# Mutational analysis of a nanobody against a bacterial cupin domain-containing protein

The surface covered by the nanobody comprised a largely hydrophobic strand of this bacterial cupin domain-containing protein, neighbouring proline-rich loops and a nonpolar helix near the N-terminus. All structures and effects reported here were computed rather than measured, and real binding may differ.

Target sequence: MDTKRTISMAFAVLLLAACAEPAGEASDTSQSSSATPLTRAAQSPELQWGPCPDIFPAGCEIAVLHGDPAQPNADIFLRVPGGYQIPAHSHTSAERMVLVSGEMNVHYQGSPASTWRTGEYAYGPAGLPHDARCVSSEPCTLFIAFEGPVDAIAYDGEIN

Starting nanobody sequence: QVQLVESGGGLVQAGGSLRLSCAASGYTFGIFRTGWFRQAPGKEREGVAAMDNFGSEILYADSVKGRFTISRDKGKNTVYLQMDSLKPEDTATYYCAALGWGGSSGFRLQWGQGTQVTVSS

Folding the sequences together gives this model.
Amino acid sequence: MDTKRTISMAFAVLLLAACAEPAGEASDTSQSSSATPLTRAAQSPELQWGPCPDIFPAGCEIAVLHGDPAQPNADIFLRVPGGYQIPAHSHTSAERMVLVSGEMNVHYQGSPASTWRTGEYAYGPAGLPHDARCVSSEPCTLFIAFEGPVDAIAYDGEIN
Amino acid sequence: QVQLVESGGGLVQAGGSLRLSCAASGYTFGIFRTGWFRQAPGKEREGVAAMDNFGSEILYADSVKGRFTISRDKGKNTVYLQMDSLKPEDTATYYCAALGWGGSSGFRLQWGQGTQVTVSS
């Protein structure tokens, strides 16, 4: 039952991204068929790096550490080269973040820009536009725990 | 953008086997989900097999359990569907699908062009 329900939910999620309505049943997707401890190092060759959402210029990569980014509660690393400009955007999900390497200048709407250094924790509210730049010469790597699904929505206005 | 190209379809006698391949570009294992769907003439497209982003959780339609196997090759960026013990009712156009970035935001299901499988009695 749990295995079948988990499989059905994963299948439904694949269908729902296209045209399907959500099933009326709750998923048992605490879903990993068993939760197990894991570790991930930012420099590990085992990480599966792929492109960031399409609004980000080439050079931005993400690696999923745990969970499914199409579902709530995915953990990722985001990595950009030194000097990279992250364009203004927002997310439907709040972000809990730690800067793993580099220095990043981040500007949220309605707040002064700030420079994050390695070890800095940050919280990014859902729906709040922001931009950023990796200001260090080495790459910036940011751990992000998303409260909801991962997305990025281009913001056409100015970040004030 | 994810682009998907299916191959390996054909005509096979009942009880036979085929292996479908889906070459993916712009797809990254670990981030995007994938699956196989099929559509017989006059019927709605139905899910056949799906695999989560890490390949650790796999779903099969009841009608194909024990006969079909989804798998992947990360080195070749390819998803497979091994179809054994084929039946005439398996005759359909088979589509590879991936849940990838949706352009403006979030994820969107993207489809290959399909490959025909015909199972004769």

Numbering is sequential along each chain, without an antibody scheme, and residues belong to the nanobody unless assigned to the target. Initially, Ile31 and Phe54 lay against the target's strand, Trp101 and Phe107 met its loops, and Arg33 formed a salt bridge with target Asp68. Each mutant was built on, and compared with, the best design so far, termed the parent.

## Ile31Met/Glu57Val

For Ile31Met/Glu57Val, the computed verdict was a gain in binding. Met31 retained the contacts of isoleucine with target Gly50 and Ile62 but not Val64, while Val57 gave up a marginal contact with target Gln31. The pose shifted, bringing Phe32 against target Pro69 and Phe54 against target Leu65 and His66, although some contacts elsewhere were lost. Flexible methionine may have permitted this adjustment, but neither mutation was tested alone. This mutant became the parent.

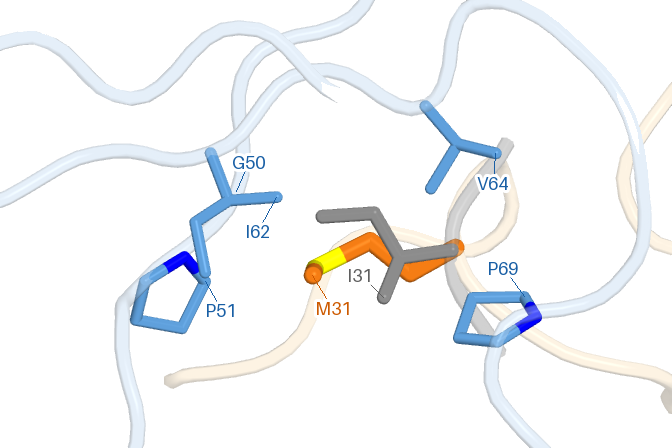
Ile31Met near target Gly50, Ile62 and Val64, with the old side chain gray, the new one orange and target residues blue. Here and below, any dashes link polar atoms that lie close in one sampled model; the description keeps to bonds found in a majority of the models.

## Met31Ile/Phe32Tyr/Arg33Tyr

Were the nanobody to adopt Met31Ile/Phe32Tyr/Arg33Tyr, a large loss of binding would be expected. No reliable complex was obtained. In the parent, Met31 met target Gly50 and Ile62, Phe32 covered target Pro69, and Arg33 paired with target Asp68. Tyrosine cannot supply that positive charge, which offered one plausible explanation.

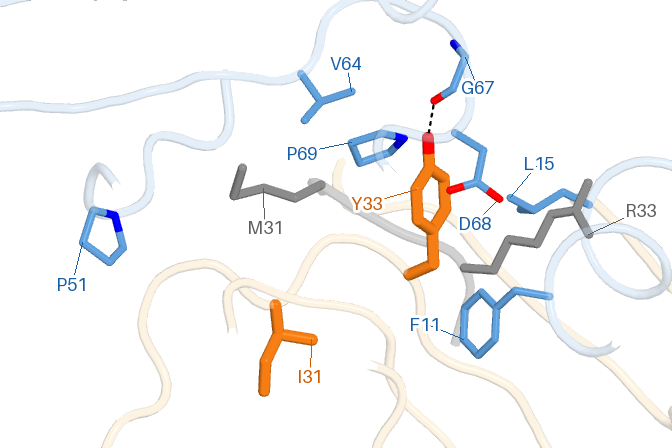
Arg33Tyr and Met31Ile near target Val64, Asp68 and Pro69.

## Leu99Val/Ser104Glu/Phe107Leu

The Leu99Val/Ser104Glu/Phe107Leu mutant was predicted to bind far worse, and its placement was uncertain. Leu99 and Ser104 had only grazed the target, whereas Phe107 had rested against target Pro69, Ala70 and Pro149. Aromatic rings stack well on proline, so leucine may have been a poor substitute, though the added charge could also have contributed.

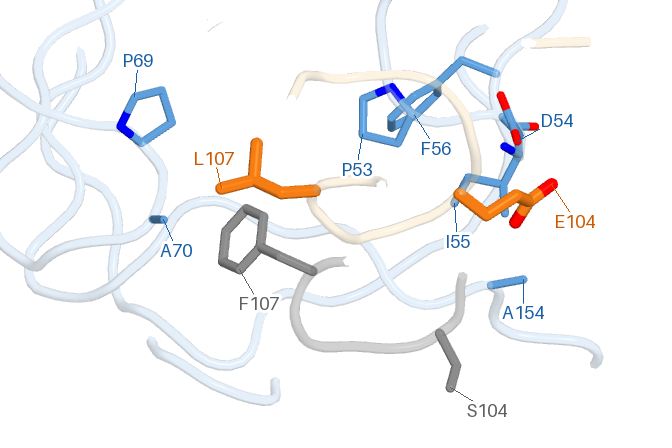
Phe107Leu and Ser104Glu overlaid on the parent's pose, near target Asp54, Pro69 and Ala70.

## Arg33Ile/Phe107Tyr

Arg33Ile/Phe107Tyr led to lower predicted affinity and a different pose. Ile33 lay against target Ala10 and Phe11, without the salt bridge. Tyr107 left the prolines for target Gln48 and hydrogen-bonded to the backbone of target Trp49. These new contacts apparently did not compensate for the old. The parent was retained.

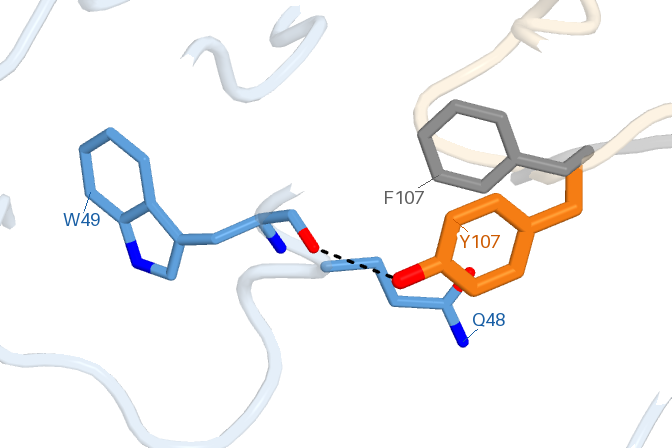
Phe107Tyr near target Gln48 and Trp49, with the parent overlaid on the new pose.

## Gly26Tyr/Leu59Tyr/Ala97Asn

The modelled verdict on Gly26Tyr/Leu59Tyr/Ala97Asn was a loss. None of the new side chains engaged the target consistently, whereas Gly26 had brushed target Pro51 and Leu59 had met target Cys19. In the shifted pose, Phe32 reached target Gly50, Pro51 and Ile62, but Thr28 lost its hydrogen bond and packing with target Trp49. The added bulk seemed to offer nothing directly.

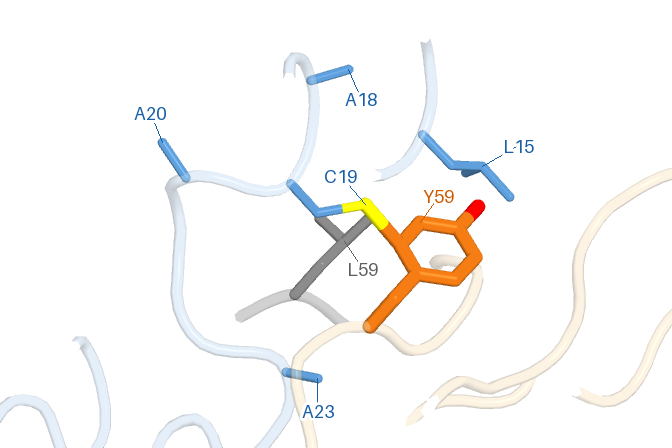
Leu59Tyr near target Leu15, Ala18 and Cys19.

## Met31Ile/Arg33Tyr

With Met31Ile/Arg33Tyr, the expected result was a severe loss of binding. The nanobody sat differently, with Ile31 detached from target Gly50 and Ile62, and Tyr33 only skimming target Leu14. The Phe32Tyr mutation tried earlier was thus unnecessary for a large decline. Since isoleucine had made good contacts in the starting design, suspicion fell mainly on the missing arginine.

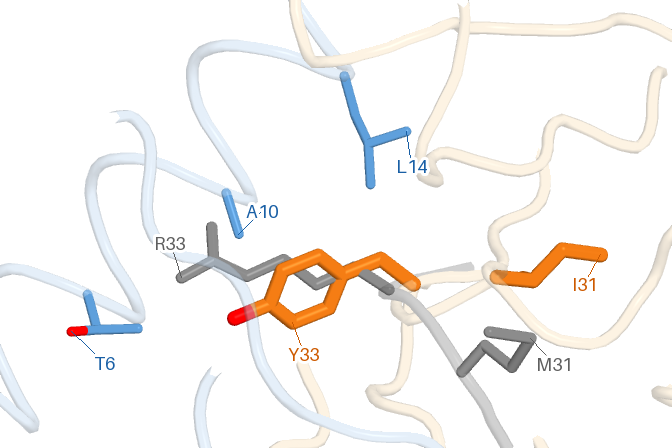
Arg33Tyr and Met31Ile near target Thr6, Ala10 and Leu14, with the parent overlaid on the new pose.

## Arg33Ala/Asn53Ser

According to the model, the Arg33Ala/Asn53Ser mutant probably bound much more weakly. Both side chains were shortened, and both polar links to one target loop disappeared: the salt bridge to Asp68 and the hydrogen bond to the Gly67 backbone. Only glancing contacts replaced them. As the pose shifted, Phe54 reached target Arg40 and Thr28 lost its packing against target Trp49.

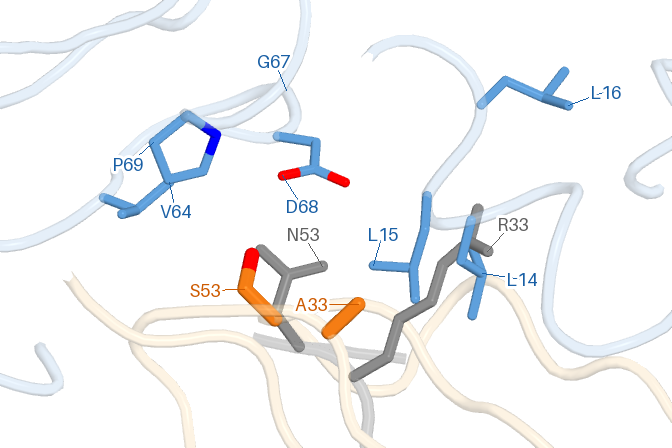
Arg33Ala and Asn53Ser near target Val64, Gly67 and Asp68.

## Asn53Tyr/Leu99Val/Leu109Trp

Asn53Tyr/Leu99Val/Leu109Trp produced a steep fall in predicted affinity, with no dependable binding mode. The compact amide of Asn53 had bonded to the backbone of target Gly67, a geometry tyrosine was unlikely to reproduce. Tryptophan may also have crowded the helix where Leu109 had met target Ala12. Leu99 had made only slight contact with target Ala70.

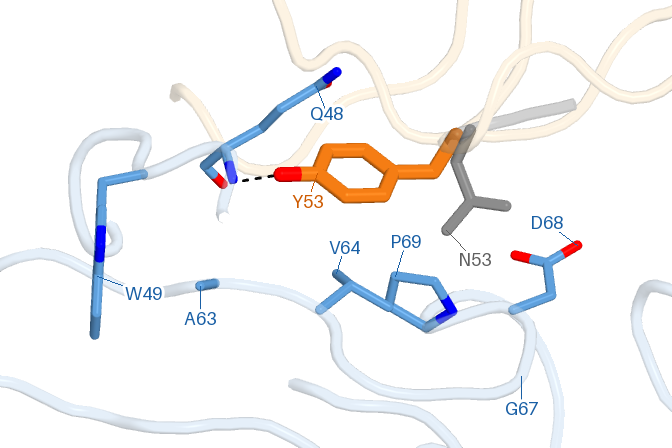
Asn53Tyr near target Val64, Gly67 and Asp68.

## Met31Ile/Phe54Tyr/Trp101Leu

Met31Ile/Phe54Tyr/Trp101Leu was judged a large predicted loss, and the complex could not be placed reliably. Trp101 had nestled among target Cys52, Pro53, Ile62 and Val150 while hydrogen-bonding to the backbone of target Pro51. Leucine lacks both the broad ring and its NH donor. This was a likely cause, although the other mutations also altered residues touching the target's strand.

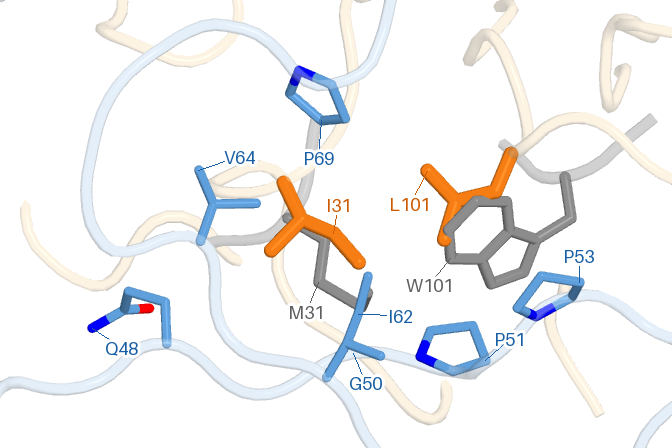
Trp101Leu and Met31Ile near target Pro51, Pro53 and Ile62.

## Phe54Pro/Phe107Leu

Introducing Phe54Pro/Phe107Leu would be expected to weaken binding. In a different pose, Pro54 made none of the former contacts with target Val64, Leu65 and His66, and Leu107 moved from the prolines to target Gln48. Proline may have distorted CDR2, but the simultaneous loss of the ring at 107 prevented a clear attribution.

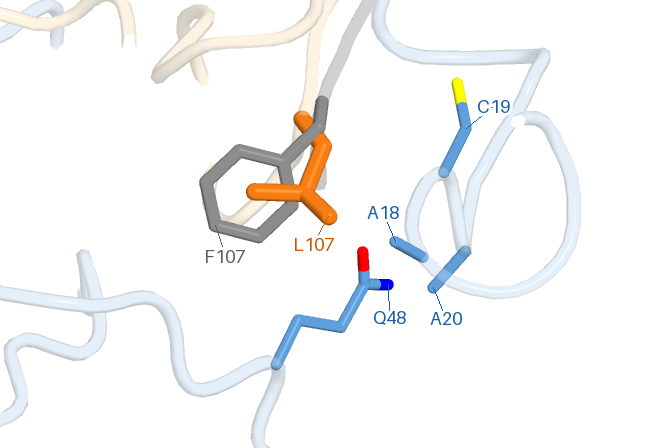
Phe107Leu near target Cys19 and Gln48, with the parent overlaid on the new pose.

## Phe32Lys/Leu99Gln

The Phe32Lys/Leu99Gln mutant was likely, by prediction, to bind far less well, and no convincing pose emerged. Phe32 had covered target Pro69 and Leu99 had grazed target Ala70. Polar replacements presumably suited this nonpolar patch poorly, despite the neighbouring negative charge of target Asp68.

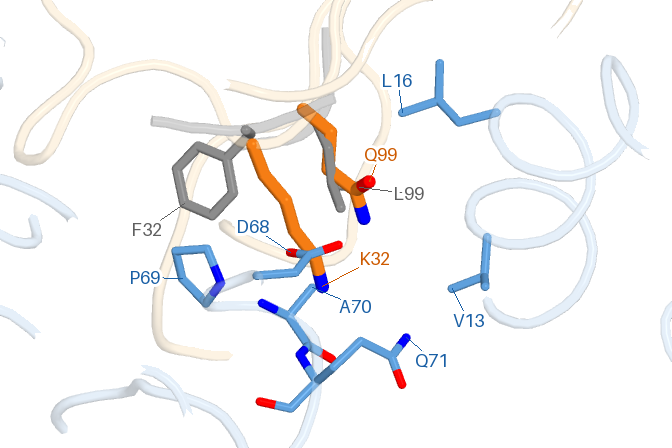
Phe32Lys and Leu99Gln overlaid on the parent's pose, near target Asp68, Pro69 and Ala70.

## Gly26His/Leu59Asn/Ser104Gly

Gly26His/Leu59Asn/Ser104Gly gave a rise in predicted affinity. His26 brushed target Pro51 as glycine had, and Asn59 exchanged packing against target Cys19 for slight contact with target Leu14. Gly104 lightly touched target Asp151, in addition to the Ala152 and Ile153 that serine had reached. The pose shifted, but these marginal contacts did not explain the gain. All three mutations were carried into the new parent.

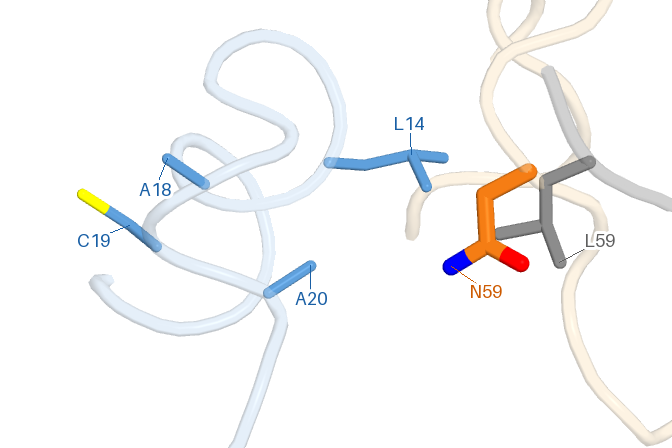
Leu59Asn near target Leu14, Ala18 and Cys19.

## His26Gly/Gly104Asp/Phe107Gly

For His26Gly/Gly104Asp/Phe107Gly, the computed verdict was a heavy loss. Position 26 still grazed target Pro51, but Asp104 and Gly107 lost steady contact as the pose shifted. Removing the ring forfeited packing against target Pro69, Ala70 and Pro149, and aspartate may have been repelled by target Asp151.

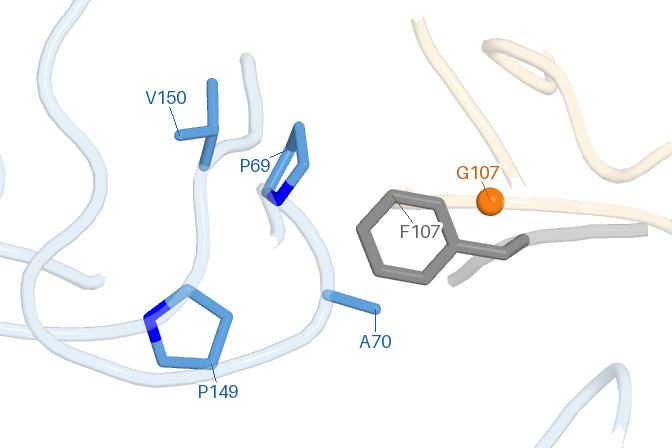
Phe107Gly near target Pro69, Ala70 and Pro149.

## Gly35Leu/Phe54Trp

Were Gly35Leu/Phe54Trp adopted, predicted binding would fall sharply. Yet Trp54 kept the contacts with target Val64, Leu65 and His66, added target Arg40 and hydrogen-bonded to the backbone of target Gly67. Leu35 lost only a faint contact with target Leu15. The contacts therefore did not account for the result; leucine may have strained the nanobody where glycine had needed little room.

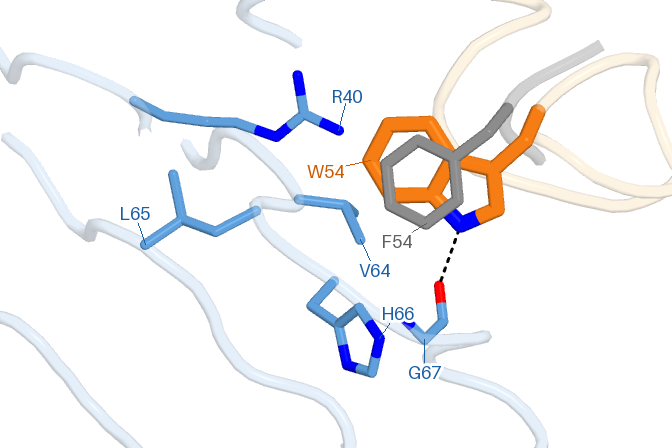
Phe54Trp near target Arg40, Val64, His66 and Gly67.

## Arg33Tyr/Phe54Tyr/Gly104Ser

The Arg33Tyr/Phe54Tyr/Gly104Ser mutant was modelled as a much weaker binder. Tyr33 touched target Asp68 and bonded to the backbone of target Gly67, but could not form the salt bridge. In the shifted pose, Tyr54 lay against target Arg40, Leu47 and Gln48 and bonded to the backbone of target Val64, while Ser104 remained peripheral. The new hydrogen bonds apparently could not replace the charge pair and former packing.

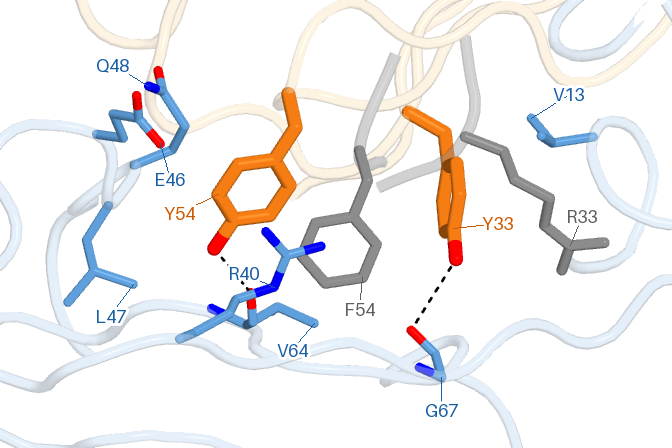
Phe54Tyr and Arg33Tyr near target Arg40, Gln48, Val64 and Gly67.

## Arg33Val/Gly35Thr

Arg33Val/Gly35Thr brought a large drop in predicted affinity and left the pose unresolved. Both original residues had bordered target Leu15, and valine had neither the reach nor the charge to pair with target Asp68. Threonine also added bulk at 35, so either mutation could have been responsible.

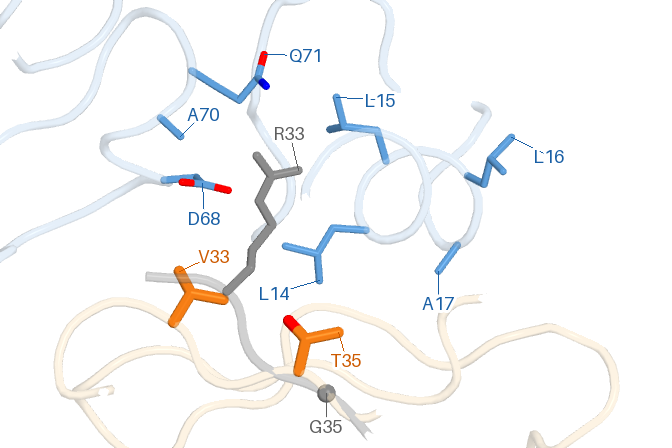
Arg33Val and Gly35Thr near target Leu15 and Asp68.

## Phe54Arg/Ser105Glu

The predicted verdict on Phe54Arg/Ser105Glu was neutral. As the pose shifted, Arg54 left the target's Val64 to Gly67 stretch and hydrogen-bonded to target Ser33. Glu105 settled against target Thr92, which serine had only brushed. Phe54 thus appeared replaceable, at least in this combination, but the parent was retained.

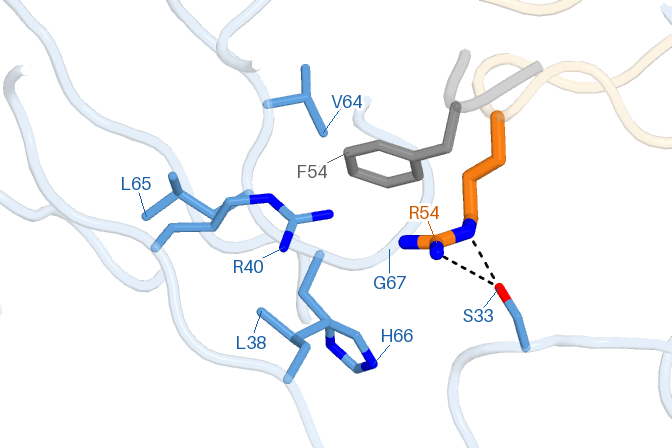
Phe54Arg near target Ser33, Val64 and His66.

## The resulting design and the preferences of the target

The best design overall carried Gly26His/Ile31Met/Glu57Val/Leu59Asn/Ser104Gly. It was predicted to bind far better than the starting nanobody, through a confidently modelled interface.

Final sequence: QVQLVESGGGLVQAGGSLRLSCAASHYTFGMFRTGWFRQAPGKEREGVAAMDNFGSVINYADSVKGRFTISRDKGKNTVYLQMDSLKPEDTATYYCAALGWGGGSGFRLQWGQGTQVTVSS

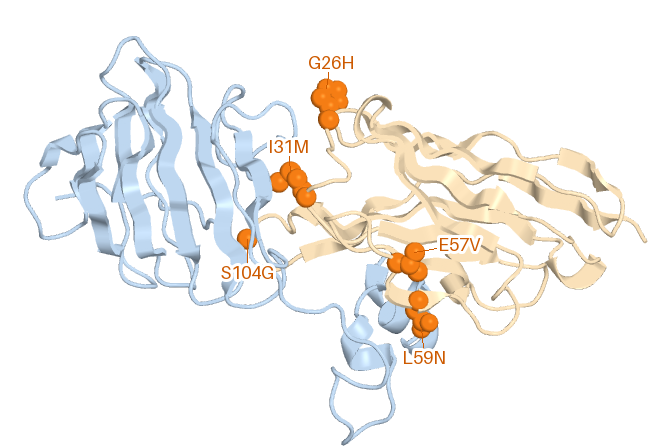
The whole final complex, with the target pale blue, the nanobody pale orange and side chains differing from the start as orange spheres.

Because mutations were always combined, the preferences at individual positions remained inferences. The predictions favored a long, positive side chain at 33 to pair with target Asp68, and a small amide at 53 for the backbone of target Gly67. They also favored aromatic rings against the proline-rich loops: Trp101 beside target Pro51, Cys52 and Pro53, Phe32 on target Pro69, and Phe107 between target Pro69 and Pro149.

The target's strand was covered by hydrophobic Met31 and Phe54, although arginine at 54 was tolerated alongside Glu105. Thr28 bonded to the backbone of target Trp49, framework Arg72 bonded to target Gln48, and nonpolar Phe37 and Leu109 met the helix at target Leu15.

The predicted gains came from changes around this core, with Arg33, Asn53, Trp101 and Phe107 left intact. The predictions disfavored mutants that removed the salt bridge, replaced the rings facing the prolines, enlarged Gly35 or placed an acidic residue at 104, near target Asp151.